# Reshaping a minibinder's contacts with a MarR family regulator

The surface this binder covers centres on strands of the target, with loops and parts of helices around them, and mixes nonpolar side chains with charged ones. The target is a MarR family DNA-binding transcriptional regulator from Bacteroidales.

Target sequence: MDDRLYSLGLLVSRASIWLAKSLNASLEASNIDLPHSQFIVLRCLYYKDALSQLEIAQILSKDAAAIKRTIDNLEKKGLAVRIQVRNLKNSVCITDKGRELMPQALKVADRIIEEALAGFAEKDRKQLKDMLTKVYTNLKERERKDE

The binder has 94 residues and meets this surface with its own strands.

Starting binder: GKQPIMQVDVEGYLVQAFVYDDGRIIAAVSTENQVKVKSYEPEKPQKAPKIKPDPELEEENKKKLEELKAKGASISEIADAALEMAKEIVKRYQ

Predicted starting complex, target first:
Amino acid sequence: MDDRLYSLGLLVSRASIWLAKSLNASLEASNIDLPHSQFIVLRCLYYKDALSQLEIAQILSKDAAAIKRTIDNLEKKGLAVRIQVRNLKNSVCITDKGRELMPQALKVADRIIEEALAGFAEKDRKQLKDMLTKVYTNLKERERKDE
Amino acid sequence: GKQPIMQVDVEGYLVQAFVYDDGRIIAAVSTENQVKVKSYEPEKPQKAPKIKPDPELEEENKKKLEELKAKGASISEIADAALEMAKEIVKRYQ
């Protein structure tokens, strides 16, 4: 492998792109009308409901305008809603329709992850998750110091 | 934010209902830790009427929800009841 072309940065980026592409294709093949961008937002709400738009953007490390457009699309599909809950700013909440869709979508996502990690021992899968988390944490700490 | 067409406090549950310009109706029941949302979508989009809060109807609906909660209804069942109440409010203005 040519280390100059196939740097760690390129490999991480390519793995991320292919995971999203594979999930997108598999959701479509399963007749789940949930593009990858919508899936990741709805997944956040499924596990931690009543998040602000800003909180969602922070969790996903995505641009606020992109998150707004994604939430608009989820609302049009009846999968999420924006409401003003007591003493909170506008919160994005998953609907029952969204909660009914998510188990199917999660099964598809789990299958894609299992295929992507084929041949990994369980300890290596855990270590990969820990290493990627550390990469994010190191870069997040660097950004905090620059403030 | 959007103003609710119904808002009552039911023993720690904040129960709200909203109607959207396209006729969608949302009921939400929230506590400090949970939110449960139920929605109704009309068969065809239609312009929602302007609805003002009605204190007498809200008190009547609050009492019904209190009775349901006292009988052990879940937050989801309270949200279902609130959605049906919201549909009736909208229907009265049509």
């Amino acid at each position: 492998m040519d280390d100059r072309l196939y740097s760690l940065g390129l490999l991480v980026s390519r793995a991320s792109i292919w995971l999203a592409k594979s999930l997108n294709a598999s959701l479509e093949a399963s007749n789940i009308d949930l593009p990858h961008s919508q899936f990741i937002v709805l997944r956040c709400l499924y596990y931690k409901d009543a998040l602000s738009q800003l909180e969602i953007a922070q969790i996903l490390s995505k641009d606020a305008a992109a998150i707004k457009r994604t939430i608009d699309n989820l609302e049009k599909k009846g999968l999420a809603v924006r409401i003003q809950v007591r003493n909170l700013k506008n919160s994005v909440c998953i609907t029952d329709k969204g909660r009914e869709l998510m188990p199917q979508a999660l099964k598809v996502a789990d299958r894609i992850i299992e295929e992507a990690l084929a041949g990994f021992a369980e300890k290596d899968r855990k270590q990969l998750k820990d290493m990627l988390t550390k990469v994010y944490t190191n870069l997040k700490e660097r950004e905090r110091k620059d403030e | 934010g959007k103003q609710p067409i119904m808002q009552v406090d039911v023993e720690g549950y904040l129960v709200q209902a909203f109607v959207y310009d396209d006729g969608r109706i949302i009921a939400a029941v929230s506590t400090e830790n949970q939110v449960k949302v139920k929605s109704y979508e009309p068969e065809k989009p239609q312009k929602a009427p302007k609805i003002k809060p009605d204190p007498e109807l809200e008190e009547e609906n609050k009492k019904k929800l209190e009775e349901l909660k006292a009988k052990g209804a879940s937050i989801s069942e309270i949200a279902d009841a609130a959605l049906e109440m919201a549909k009736e409010i909208v229907k009265r203005y049509q």

Every structure and outcome here is computed, and none has been tested by experiment. Each step mutates the best design so far, and mutations are carried forward only where stated.

## Step 1: Q16H

Binder Q16, on strand 2, hydrogen-bonds to the backbone of target Q84. What happens with histidine there?

Prediction: Q16H is expected to enhance affinity and is kept. Histidine preserves the bond. Elsewhere, binder K2 gains a salt bridge to target E75 and a hydrogen bond to the target's R82 backbone, binder Y20 bonds to E75, and binder V35 leaves target A50. The benefit may therefore be indirect.

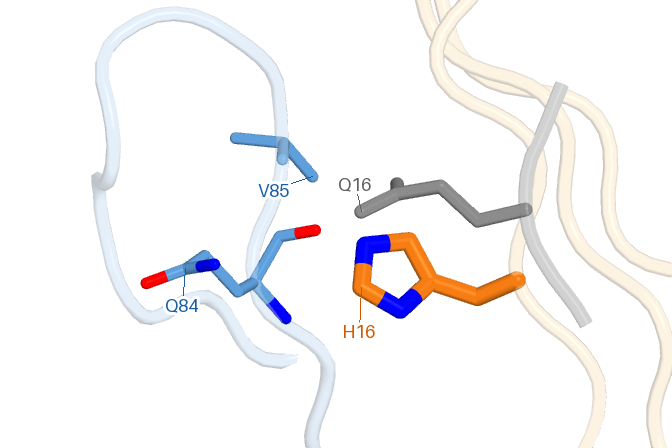
Q16H beside target Q84 and V85, with the old side chain gray, the new one orange and target residues blue. Here and below, any dashes link polar atoms that lie close in one sampled model; a bond that most other predictions lack is treated as absent in the text.

## Step 2: V35R

On strand 4, binder V35 rests against target D49 and C93. How does arginine fare in its place?

Prediction: A large predicted loss. The binder can no longer be placed reliably on the target, perhaps because a long, charged side chain does not fit where compact valine sat.

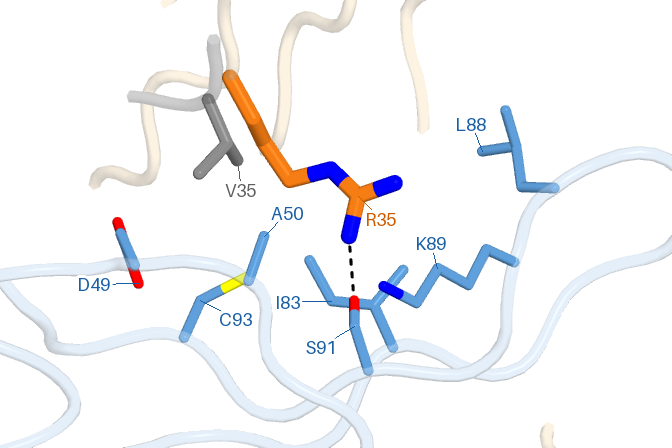
V35R among target D49, A50, I83 and C93.

## Step 3: V37F

Binder V37, also on strand 4, lies against target V81 and T95, and its backbone hydrogen-bonds to that of target D96. What does phenylalanine do here?

Prediction: It comes out far behind, with no dependable binding arrangement. The ring is probably too bulky where the backbones approach so closely.

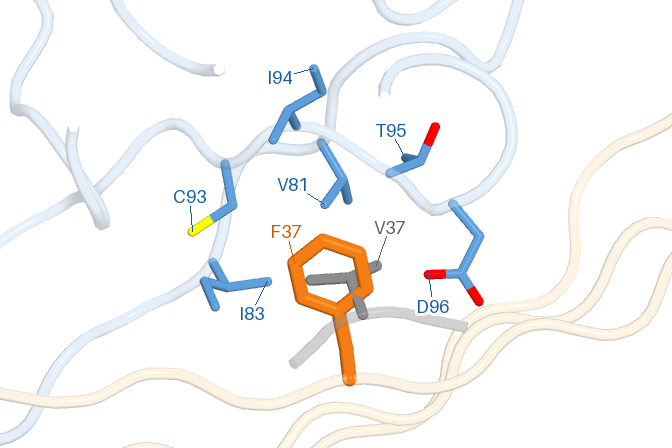
V37F with target V81, C93, T95 and D96.

## Step 4: Y13F+H16N

On strand 2, binder Y13 grazes target R86, while binder H16 bonds to the target's Q84 backbone. What if they become phenylalanine and asparagine?

Prediction: The pair is predicted to be harmless, but is not kept. N16 maintains the bond and F13 makes no lasting contact, so the interface seems little altered.

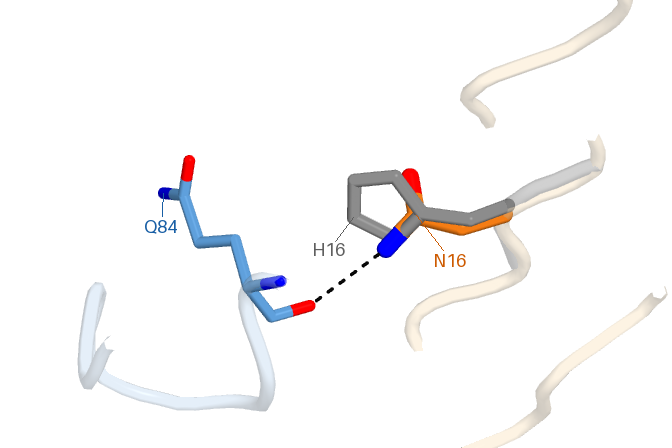
H16N next to target Q84.

## Step 5: F18I

Binder F18, on strand 2, leans on target I83. What follows from trading its ring for isoleucine?

Prediction: A predicted gain, and F18I joins Q16H. I18 only brushes target V81, so the contacts do not explain the improvement.

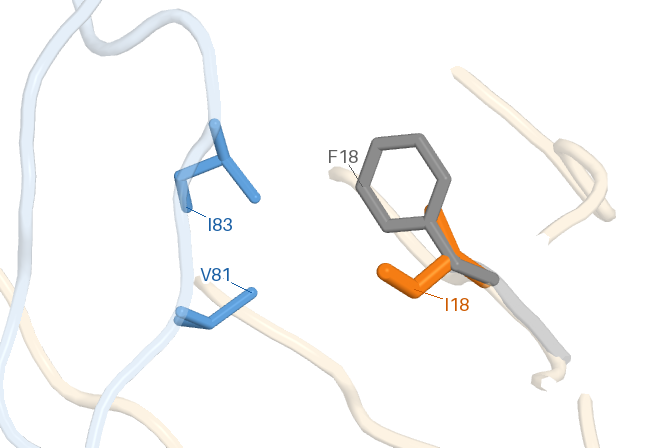
F18I near target V81 and I83.

## Step 6: K2W+V37T

Binder K2, on strand 1, engages target E75 and the R82 backbone; binder V37 meets target V81, T95 and D96. How do tryptophan and threonine compare?

Prediction: Together they are expected to reduce affinity sharply. W2 has no stable partner, and T37 exchanges valine's contacts for a hydrogen bond to the target's I94 backbone. Binder V35 picks up target V85. Either mutation, or both, could be responsible.

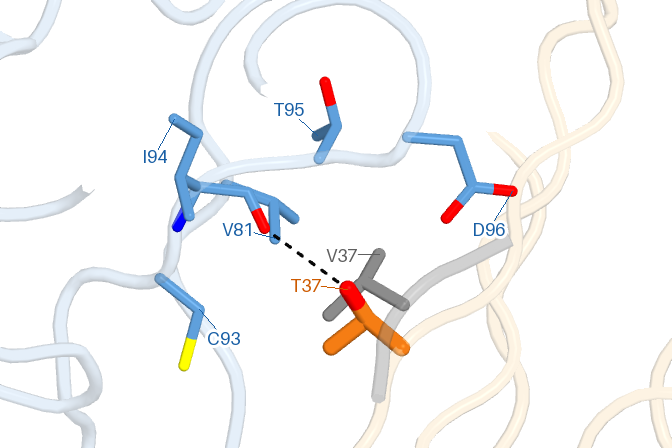
V37T with target V81, I94, T95 and D96.

## Step 7: E32Q

Binder E32 sits in a loop, just within reach of target R86. Does removing its charge matter?

Prediction: Expected affinity is about unchanged. Q32 only skims target R86 and N87, suggesting that the charge contributed little.

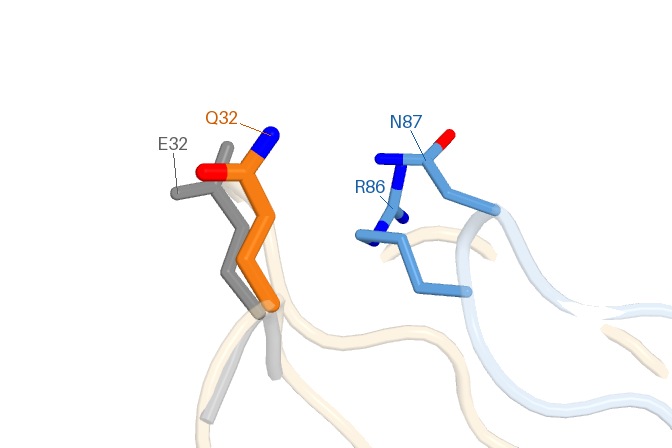
E32Q beside target R86 and N87.

## Step 8: K69V

Binder K69, on helix 1, has no persistent contact with the target. What is the effect of valine?

Prediction: The designs come out about level. Binder A28 now meets target I83, but V69 makes no lasting contact either, which probably explains the indifference.

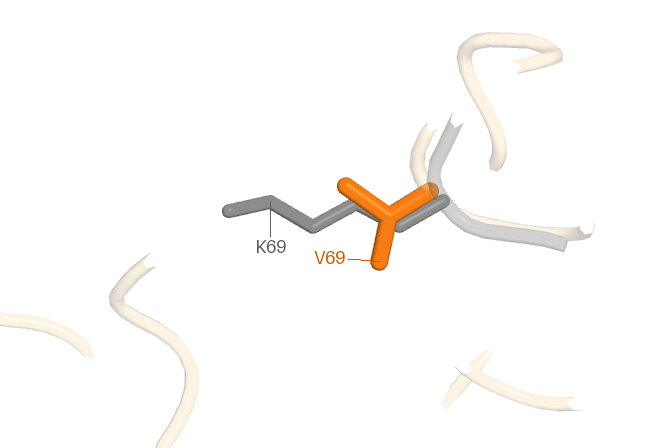
K69V, with no target residue near enough to draw.

## Step 9: S39A

Binder S39, on strand 4, hydrogen-bonds to target D96 through both backbone and side chain. What happens when alanine removes its hydroxyl?

Prediction: The mutation is predicted to be harmful. Both bonds disappear, and binder V37 loses target T95 and its backbone bond to D96, although binder A28 gains target I83. The hydroxyl seems to hold this stretch of strand in place.

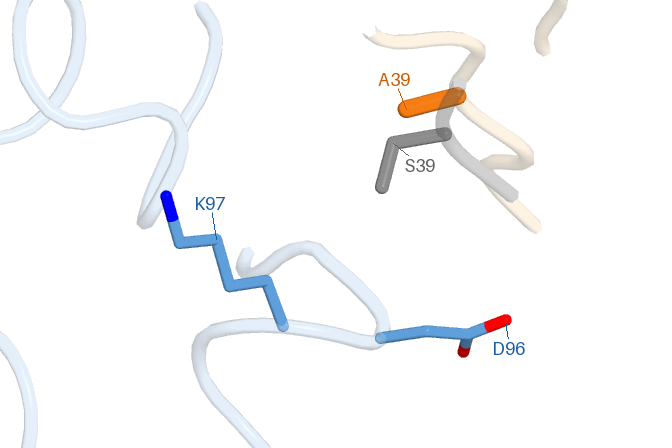
S39A next to target D96 and K97.

## Step 10: Y13F

Binder Y13 makes only glancing contact with target R86. What does phenylalanine do on its own?

Prediction: No real change in affinity is expected. The faint contact disappears, as in step 4, so the tyrosine hydroxyl looks dispensable.

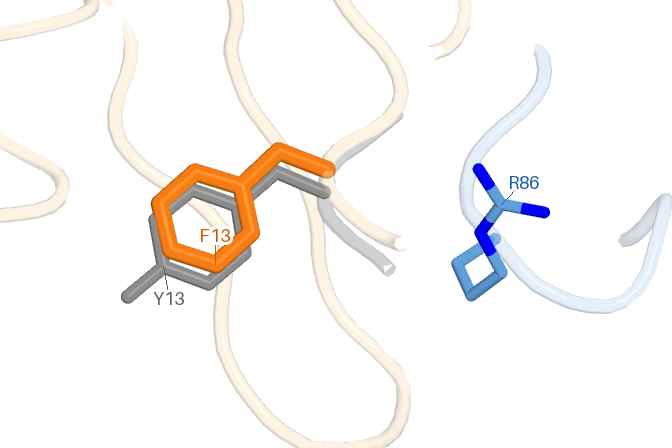
Y13F near target R86.

## Step 11: V37N

Binder V37 touches target V81 and T95 and pairs with the target's D96 backbone. How does polar asparagine fare there?

Prediction: It falls far behind in the prediction. N37 hydrogen-bonds to the backbone of target I94 and D96, but valine's packing is gone. Binder K2 also loses its bond to target R82, binder L14 leaves target V85, and binder S39 loses its backbone bond to D96. New hydrogen bonds apparently cannot replace a snug nonpolar fit.

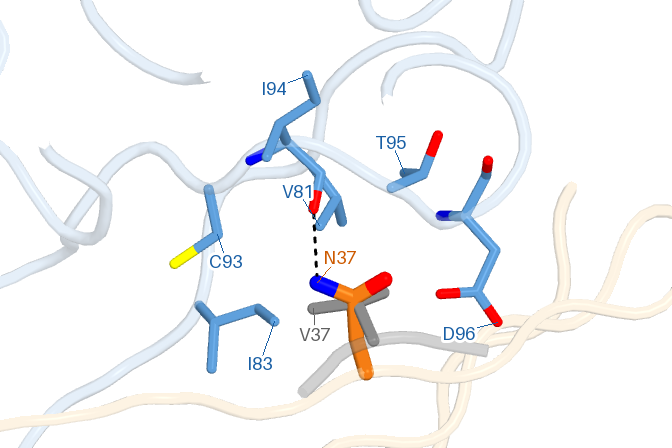
V37N with target V81, I94, T95 and D96.

## Step 12: H16D+K38Y

Binder H16 bonds to the target's Q84 backbone, and binder K38, on strand 4, brushes target D96. What if they become aspartate and tyrosine?

Prediction: The pair is predicted to be very harmful. D16 forms a salt bridge with target R86 in place of the Q84 bond, while Y38 still only brushes D96. Binder G12 loses its backbone bond to R86, and binder L14 leaves target V85. Charged aspartate cannot donate a hydrogen bond to a backbone carbonyl, and may also draw R86 out of position.

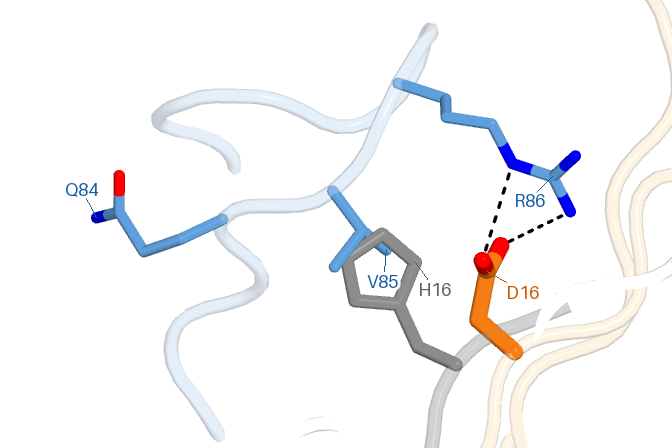
H16D beside target Q84, V85 and R86.

## Step 13: Y20A

Binder Y20, on strand 2, lies against target E75 and hydrogen-bonds to it. What comes of trimming it to alanine?

Prediction: Expected affinity drops steeply, and the binder's placement becomes uncertain. Tyrosine's ring and hydroxyl probably anchor this part of the interface.

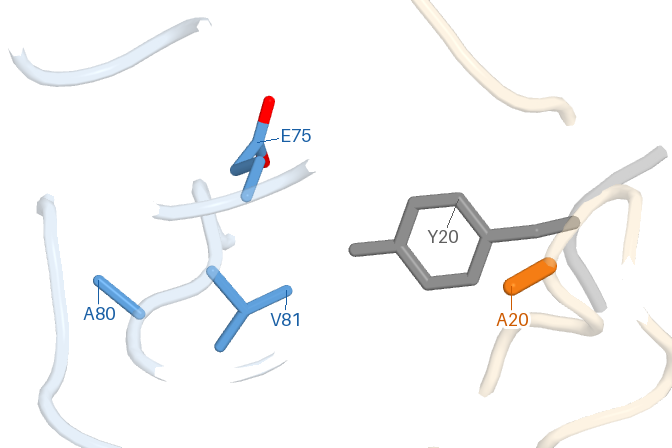
Y20A with target E75, A80 and V81.

## Step 14: K2D

Binder K2 forms a salt bridge with target E75 and bonds to the target's R82 backbone. What does reversing its charge do?

Prediction: The predicted loss is large. D2 holds neither partner, plausibly because it is short, lacks lysine's donor group and is repelled by E75.

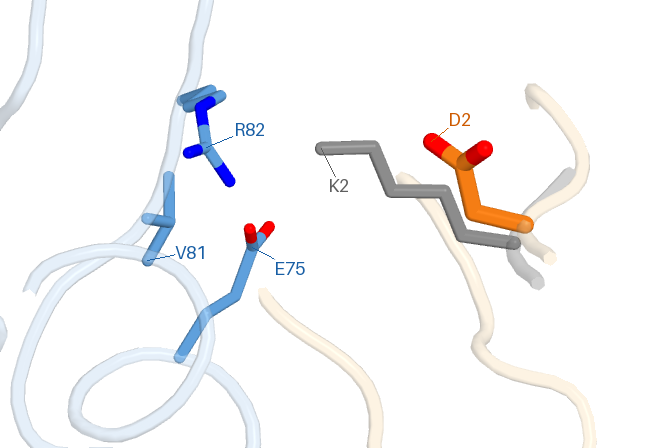
K2D near target E75, V81 and R82.

## Step 15: V35I

Binder V35 contacts target D49 and C93. How does isoleucine, one carbon larger, compare?

Prediction: V35I is expected to reduce affinity, although it keeps both contacts and adds target V85. Taken with V35R, this suggests limited room at the position.

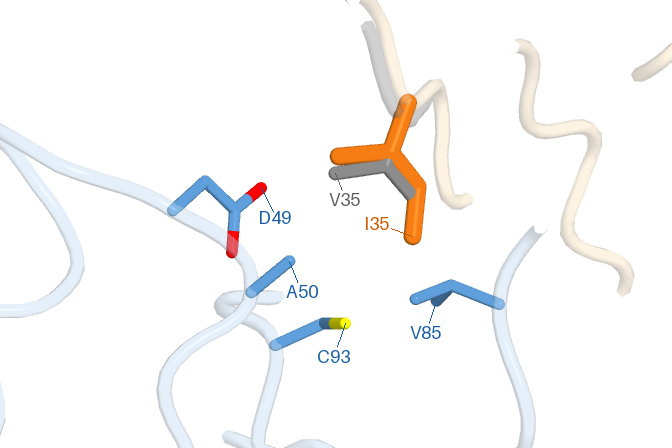
V35I among target D49, A50, V85 and C93.

## Step 16: H16N+K38Y

Binder H16 hydrogen-bonds to the target's Q84 backbone, while binder K38 grazes target D96. What happens with asparagine and tyrosine?

Prediction: The pair comes out ahead in the prediction, and both mutations are kept. N16 retains the Q84 bond and settles against target I83; Y38 remains marginal at D96. Binder L14 gains target Q84 and binder A28 gains I83, while binder V37 leaves target V81.

Neither mutation is tested alone, so neither takes the credit. However, this design differs from that of step 12 only at position 16, where asparagine is clearly favored over aspartate, probably because its amide can donate the hydrogen bond.

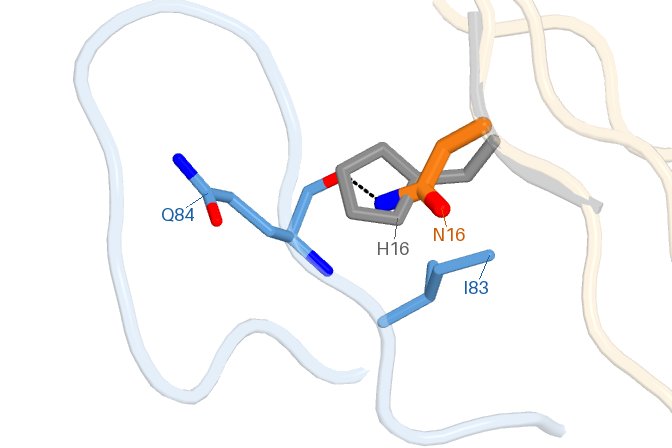
H16N beside target I83 and Q84.

## Step 17: K2L

Binder K2 still links target E75 and the R82 backbone. How does uncharged leucine fare?

Prediction: It is expected to reduce affinity greatly. L2 finds no steady partner, though binder Y20 gains target V81. Since leucine fares poorly just as aspartate does, losing lysine's amino group seems costly even without charge repulsion.

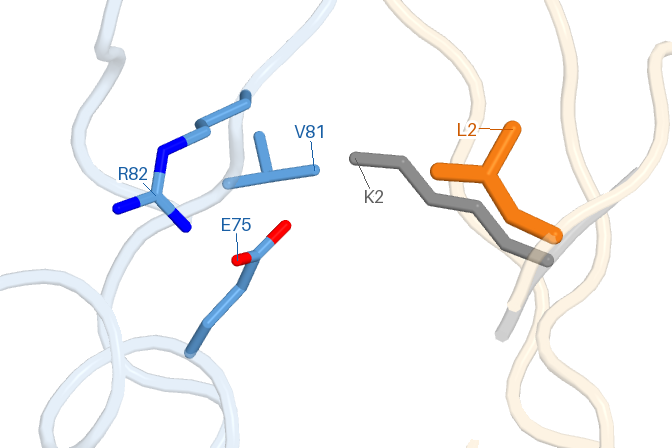
K2L near target E75, V81 and R82.

## The resulting design: Q16N+F18I+K38Y

The overall best design comes from step 16. It finishes far ahead of the start in the prediction, with a confidently modelled interface.

Final binder: GKQPIMQVDVEGYLVNAIVYDDGRIIAAVSTENQVKVYSYEPEKPQKAPKIKPDPELEEENKKKLEELKAKGASISEIADAALEMAKEIVKRYQ

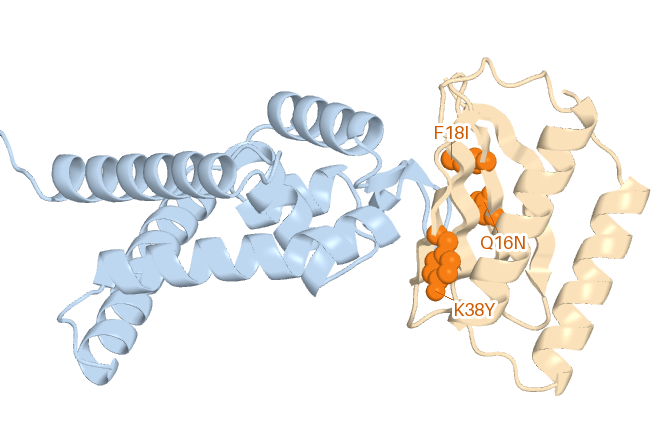
The final complex, with the target pale blue, the binder pale orange and side chains that differ from the start as orange spheres.

## What this target wants from a binder

The predictions favor nonpolar packing secured by well-placed polar bonds. Binder L14, I26 and A28 cover target V85, V81 and I83, respectively. At binder positions 35 and 37, compact valine is preferred: avoid larger side chains at either, and polar asparagine at 37.

Around target E75, the predictions favor a long, positive side chain at binder position 2 and tyrosine at 20. Target D96 is best served by keeping the hydroxyl of binder S39, and the target's Q84 backbone by a hydrogen-bond donor at binder position 16, such as asparagine, with aspartate to be avoided. Isoleucine is preferred to phenylalanine at binder position 18, for unclear reasons.

Salt bridges from binder D9 to target R86 and from binder E41 to target K97 also appear in the modelled interface, though no step tests them. Binder positions 13, 32 and 69 have little or no contact with the target and tolerate the mutations tried.